Side-chain changes in a minibinder against a bacterial SMI1/KNR4 family protein

The target is an SMI1/KNR4 family protein from bacteria.

Target sequence: MKLLNAKELYDTFEYPESFQKVVELNLIDYDLWYLMSNEQVLTRIEGLKNRYPNRKLIPFARRDDSDDIACFEIGKADKVEIIHDFTGVGYEQRKEFETFWDWFKSAIDEMVEYNE

Starting binder: MKKMTKQERAEVRKEFLAVLDEFERSYEAMRASSNPSDEEREAEQALALSIIQFLEEFREAKQ

Structure prediction before any mutation:
């Protein structure tokens, strides 16, 4: 999968190099979580702008079993925020991870734990 | 792929999490280096391959 040009999303956004590495390795599907395609990102980002207009979120992963998505946010480097989409403004953020690696390891650990 | 016992899955989980931690450390060290050695590049590639193989095997065992 080839990532979108970051300037097409927001003027100041660049994908974290850690995330770029994972995409280069084609590590897309973690059973519960999976990385979004470019088309899915573009569609979801327009919705997020409408639903949460005070935030500049860049979705990159989602689940099939809920409305939870994993997002980067402008100005927060590689911090990952778990957004329960379609919730009222101010109630959407469920959890956060200080780095992309923290989220990545958690997503894979959930896959292993869920299938016990 | 054969089914694993609960104890076997716990051990695989522990080993895989260790591989993920080592991969992160290797990647971050290489990213901080202006000229990583061939040994460093090969070590990172081996860790990446282990992650890829684990995900593929996990998906196959689930089917």
């Amino acid at each position: 999968m080839k990532l979108l040009n970051a300037k097409e999303l927001y003027d100041t956004f660049e994908y974290p190099e850690s995330f770029q590495k994972v995409v280069e390795l084609n590590l897309i599907d973690y059973d519960l979580w999976y990385l979004m395609s470019n088309e899915q990102v573009l569609t979801r980002i327009e919705g997020l702008k409408n639903r949460y207009p005070n935030r500049k979120l860049i979705p990159f992963a989602r689940r099939d079993d809920s409305d939870d998505i994993a997002c980067f946010e402008i100005g927060k480097a590689d911090k990952v925020e778990i957004i329960h989409d379609f919730t009222g403004v101010g109630y959407e953020q469920r959890k956060e991870f200080e780095t992309f690696w923290d989220w990545f390891k958690s997503a894979i650990d959930e896959m292993v734990e869920y299938n016990e | 792929m054969k089914k694993m016992t609960k104890q076997e899955r716990a051990e695989v989980r522990k080993e895989f999490l260790a591989v993920l931690d080592e991969f992160e450390r290797s990647y971050e060290a290489m990213r901080a280096s202006s000229n990583p050695s061939d040994e460093e590049r090969e070590a990172e590639q081996a860790l990446a391959l282990s992650i890829i193989q684990f995900l593929e095997e996990f998906r196959e065992a689930k089917q």

All structures and binding effects described here come from computation, and none has been measured.

The first mutant carries p.Leu17His in the binder's first helix, where leucine packs against target Asp109. Predicted binding is weaker than for the starting design, which remains the current lead. Histidine adds a hydrogen bond to Asp109, but binder Arg9 loses target Glu116 and binder Glu28 loses its bond to target Trp101. These losses may outweigh the gain.

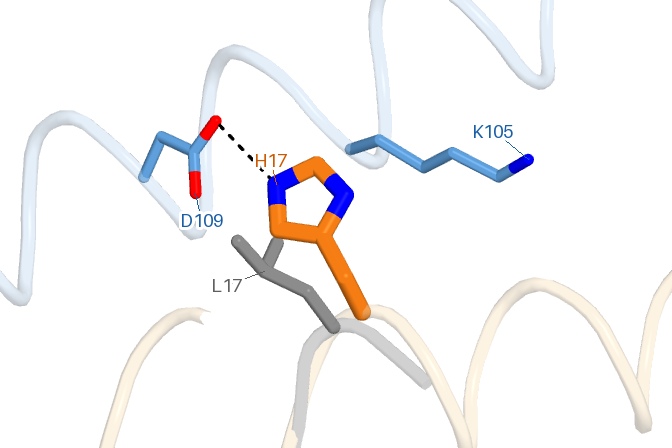
The p.Leu17His site beside target Lys105 and Asp109, with the old side chain in gray, the new one in orange and target residues in blue. In every panel, a dashed line is a polar contact in that particular model; the text counts only contacts that most of the models share.

In the second helix, p.Leu55Met replaces a leucine resting on target Leu27, Tyr30 and Met111. Predicted binding is stronger, and this mutant becomes the current lead. Methionine keeps the same partners, while binder Phe16 gains target Val112 and binder Ile51 and Ile52 ease away from Leu27. The flexible, unbranched chain may fit this hydrophobic patch more comfortably.

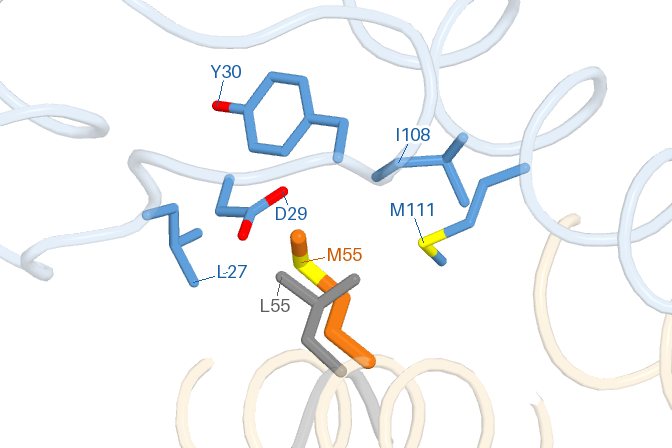
The p.Leu55Met change with target Leu27, Asp29, Tyr30, Ile108 and Met111.

The next mutant combines p.Met30Pro, p.Arg31Ala and p.Lys62Ala. Binder Met30 has no steady target contact, whereas Arg31 and Lys62 form salt bridges with target Glu17 and Asp31, respectively. It is far inferior by the score and yields no reliable bound structure. Removing the charge pairs and placing proline in a helix could each do harm, but their effects cannot be separated.

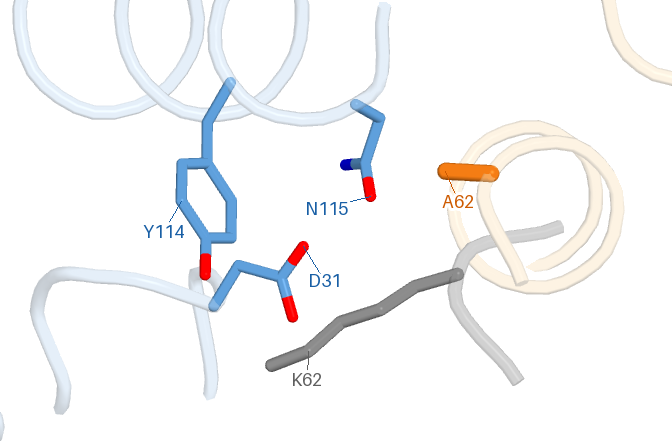
The p.Lys62Ala change, laid onto the earlier design's pose, near target Asp31, Tyr114 and Asn115.

With p.Ile52Lys, a charged side chain replaces an isoleucine that only grazes target Leu25 and Leu27. Predicted binding weakens. Lysine packs on Leu27 without forming a hydrogen bond, and binder Phe23 and Tyr27 lose contacts with target Lys21 and the Glu17 backbone, respectively. In this setting the charge may lack a compensating polar partner.

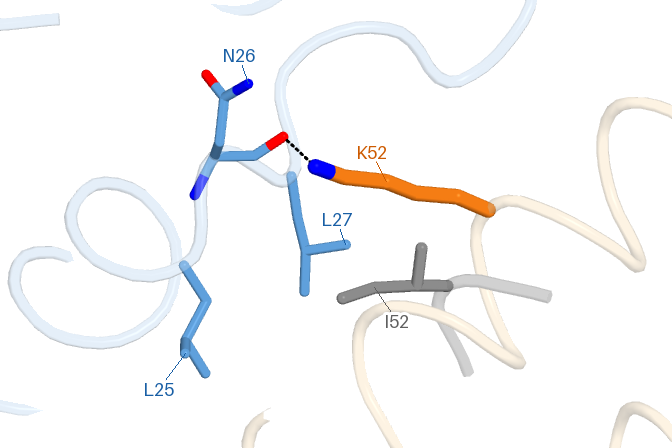
The p.Ile52Lys change beside target Leu25, Asn26 and Leu27.

The neighbouring change p.Ile51Tyr alters another residue in faint contact with target Leu27. The mutant proves far inferior by the score, and its position on the target is uncertain. A light contact need not mean spare room, and the aromatic ring may be too bulky beside this target loop.

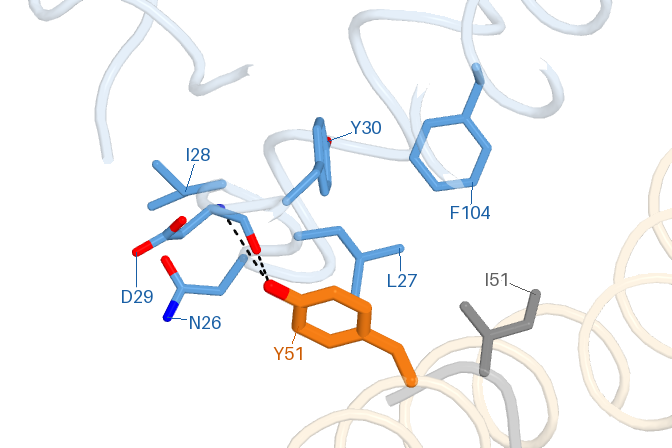
The p.Ile51Tyr change with target Asn26, Leu27, Ile28, Asp29, Tyr30 and Phe104.

Binder Glu24 packs on target Trp101 and forms a salt bridge with Lys105, and p.Glu24Leu makes it nonpolar. Predicted binding is much weaker. Leucine touches both residues but cannot pair with the lysine's charge, and binder Glu28 loses its hydrogen bond to Trp101. Packing alone appears to be a poor substitute for the salt bridge.

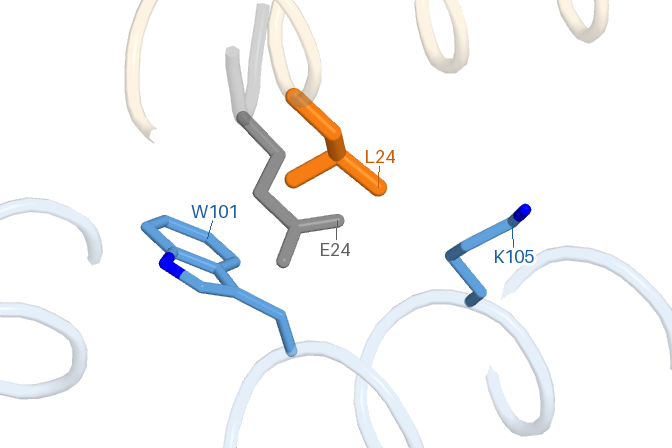
The p.Glu24Leu change against target Trp101 and Lys105.

The change p.Phe58Ile exchanges a ring lying on target Val112 for a branched aliphatic group. By the score, the mutant is inferior to the current lead. Isoleucine contacts target Asn115 instead, which suggests that it covers the hydrophobic surface less well than phenylalanine.

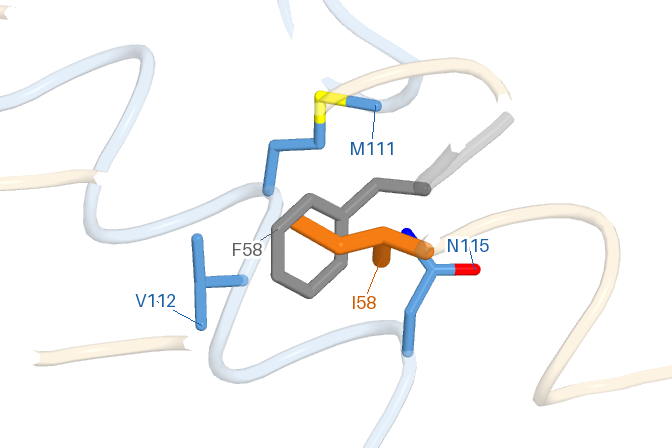
The p.Phe58Ile change near target Met111, Val112 and Asn115.

Position 55 is revisited with p.Met55Ala, shortening the side chain that spans target Leu27, Tyr30 and Met111. Predicted binding falls sharply, and no dependable complex emerges. A methyl group probably leaves unfilled a patch that both leucine and methionine can reach.

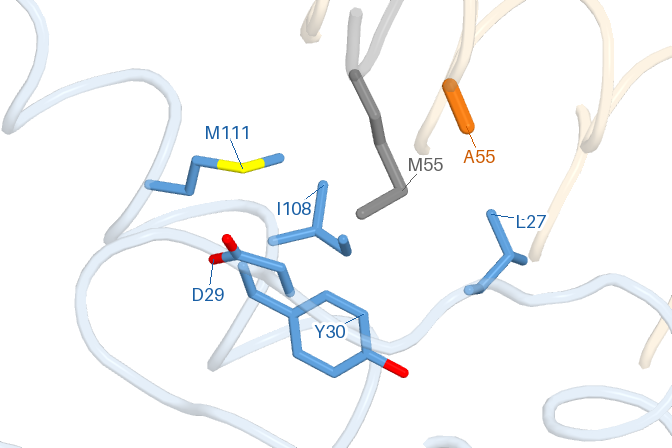
The p.Met55Ala change with target Leu27, Asp29, Tyr30, Ile108 and Met111.

Another mutant joins p.Arg9Lys, p.Glu44Trp and p.Ala48Val. In the current lead, Arg9 and Glu44 form salt bridges with target Glu116 and Lys21, respectively, and Ala48 packs on target Leu25. The combination is far inferior by the score, with no trustworthy binding arrangement. Enlarging residues one helical turn apart might crowd the interface, although no single change can be blamed.

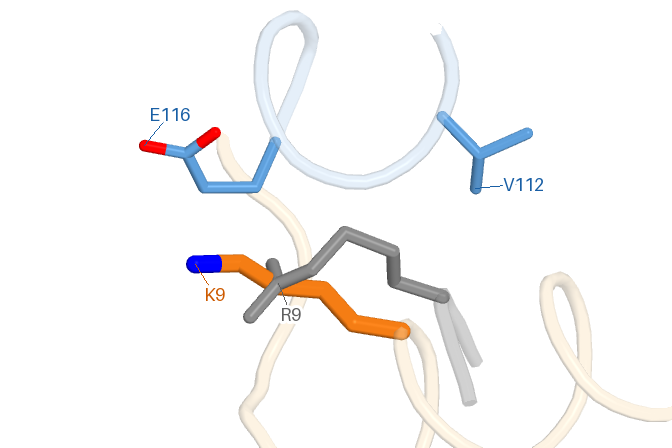
The p.Arg9Lys change near target Val112 and Glu116.

The change p.Arg31His affects the arginine that packs and forms a salt bridge with target Glu17. Predicted binding is much weaker. Histidine retains packing and offers a hydrogen bond, but it is shorter and mostly uncharged. Binder Glu24 also comes close to the like charge of target Asp102, and binder Glu28 releases Trp101. The site seems to favor a long, positive side chain.

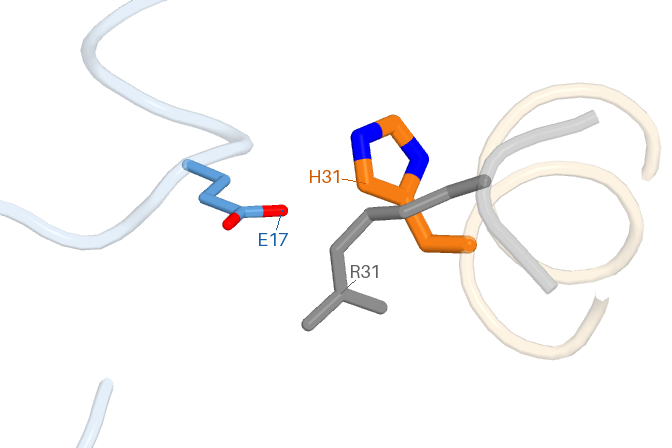
The p.Arg31His change opposite target Glu17.

Together, p.Arg9Ala, p.Glu44Gln and p.Ile51Leu alter the residues paired with target Glu116 and Lys21 and the one brushing target Leu27. This mutant is far inferior by the score and cannot be placed on the target with confidence. Giving up the salt bridges with little new hydrophobic surface in return is a plausible cause, though the reshaped residue 51 may also contribute.

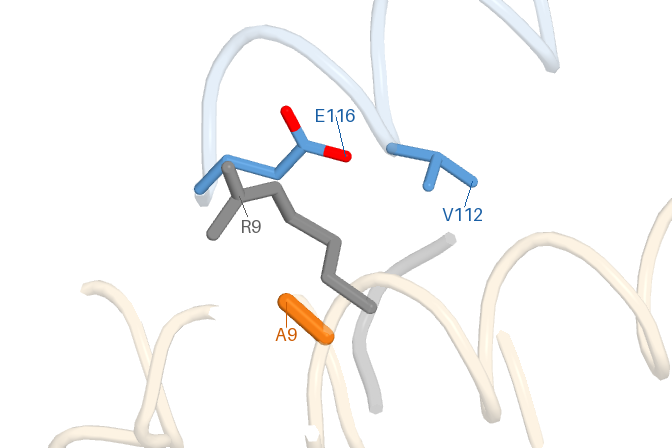
The p.Arg9Ala change near target Val112 and Glu116.

The following mutant brings together p.Glu44Leu, p.Ile52Lys and p.Lys62Arg. Glu44 pairs with target Lys21, Ile52 skims target Leu25 and Leu27, and Lys62 pairs with target Asp31. Predicted binding strengthens, and all three changes enter the current lead. Leu44 packs on Lys21 and Leu25, so the salt bridge there is evidently dispensable in this combination. Lys52 now hydrogen-bonds to the backbone of target Leu25 and Asn26, while Arg62 keeps Asp31 and adds a hydrogen bond to Asn115. No single change can take the credit. Since p.Ile52Lys alone was inferior, its effect either depends on its companions or is outweighed by them.

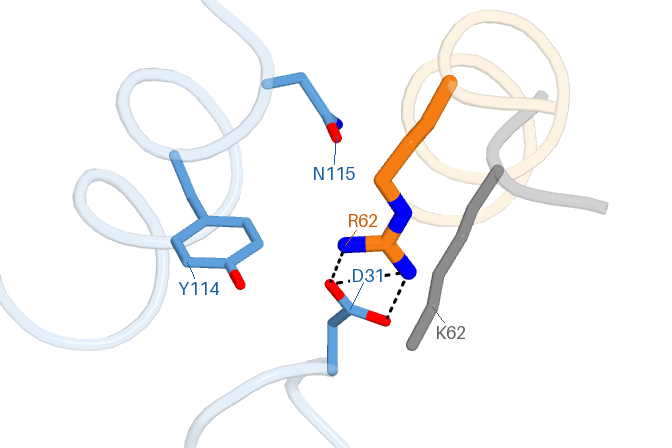
The p.Lys62Arg change with target Asp31, Tyr114 and Asn115.

Binder Leu20 lies against target Lys105 and Ile108, and p.Leu20Asp puts a carboxylate there. Predicted binding is far weaker, with no credible bound structure. Despite the nearby lysine, burying a short, charged group against Ile108 is likely to be costly.

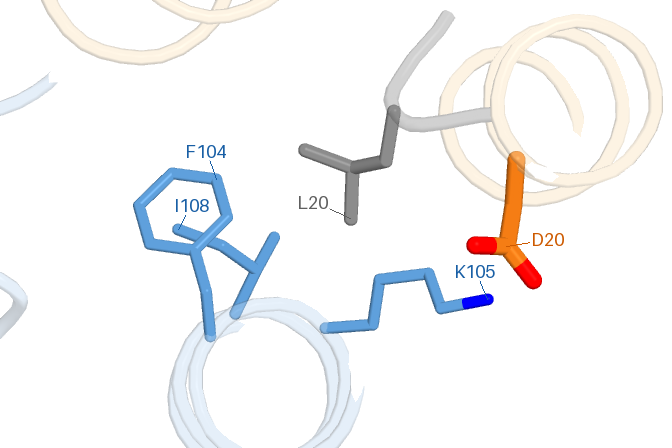
The p.Leu20Asp change with target Phe104, Lys105 and Ile108.

The mutant p.Arg9His replaces an arginine that now hydrogen-bonds to the backbone of target Val112 and packs on Glu116. It is superior by the score and becomes the current lead. Histidine preserves these interactions and also packs on Val112. With no salt bridge left to lose here, unlike at position 31, a compact ring may suit the site better.

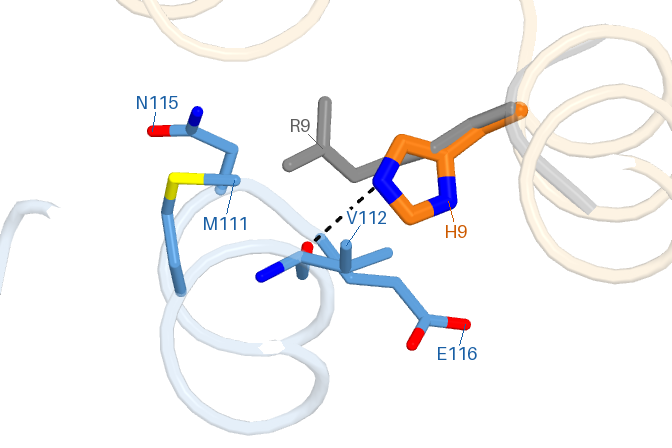
The p.Arg9His change with target Met111, Val112, Asn115 and Glu116.

The change p.Ala29Lys falls at a first-helix position without steady target contact. Predicted binding is essentially unchanged, and the current lead is kept. Lysine finds no lasting partner either, consistent with a position outside the interface.

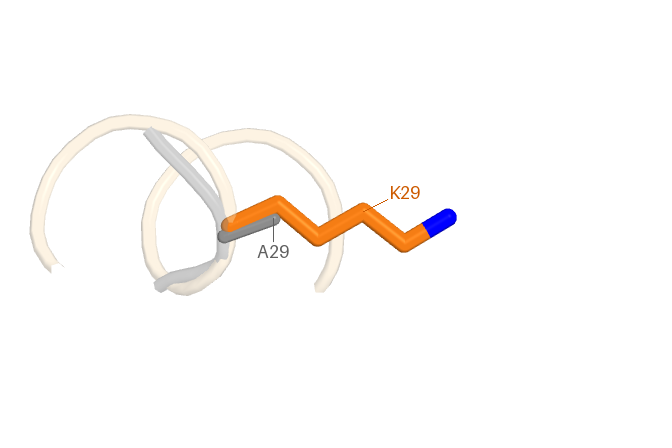
The p.Ala29Lys change, with no target residue close enough to be drawn.

A further mutant combines p.Leu17Met, p.Val19Leu and p.Phe58Val. Leu17 packs on target Asp109, Val19 has no regular target contact, and Phe58 rests on target Val112 while making a backbone hydrogen bond with Asn115. Predicted binding is weaker. Met17 keeps Asp109, Leu19 remains without a partner, and Val58 touches Met111 and Val112 but lacks the Asn115 bond. Loss of the ring would fit the result for p.Phe58Ile, although this mutant does not isolate it.

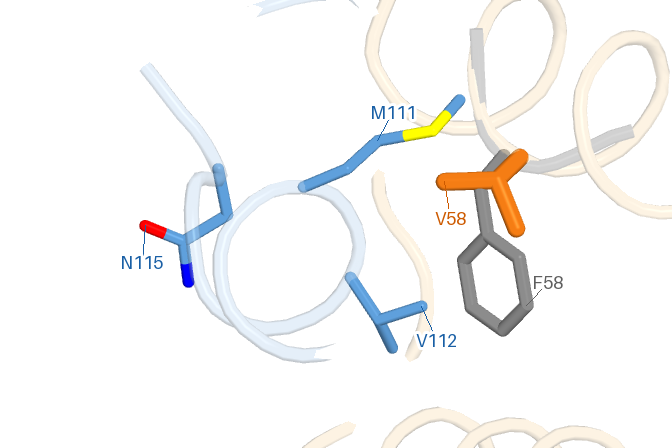
The p.Phe58Val change with target Met111, Val112 and Asn115.

The best design overall carries p.Arg9His, p.Glu44Leu, p.Ile52Lys, p.Leu55Met and p.Lys62Arg. It is far superior to the starting binder by the score, and its interface is predicted with confidence.

Final binder: MKKMTKQEHAEVRKEFLAVLDEFERSYEAMRASSNPSDEEREALQALALSIKQFMEEFREARQ

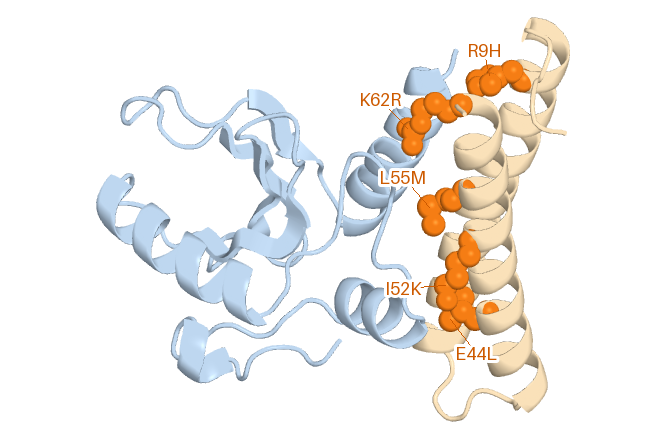
The final complex, with the target in pale blue, the binder in pale orange and side chains that differ from the start as orange spheres.

The predictions favor a hydrophobic centre bordered by matched charges. Binder position 20 calls for a nonpolar side chain against target Ile108, position 55 for a long one such as methionine against target Tyr30, Ile108 and Met111, and position 58 for phenylalanine over target Val112. Leucine is preferred to histidine at 17. Binder Phe16, Phe23 and Tyr27 extend the modelled packing, although they were never varied.

Around this centre, the predictions favor glutamate at binder position 24 for target Lys105, arginine at 31 for target Glu17, and histidine at 9 for target Val112 and Glu116. Binder Leu44, Lys52 and Arg62 are supported only as a set, meeting target Leu25, the loop that follows it and Asn115. The changes to avoid, on this computed evidence, are a charge at 20, a much smaller residue at 55, tyrosine at 51, and packing or hydrogen bonding in place of the salt bridges at 24 and 31.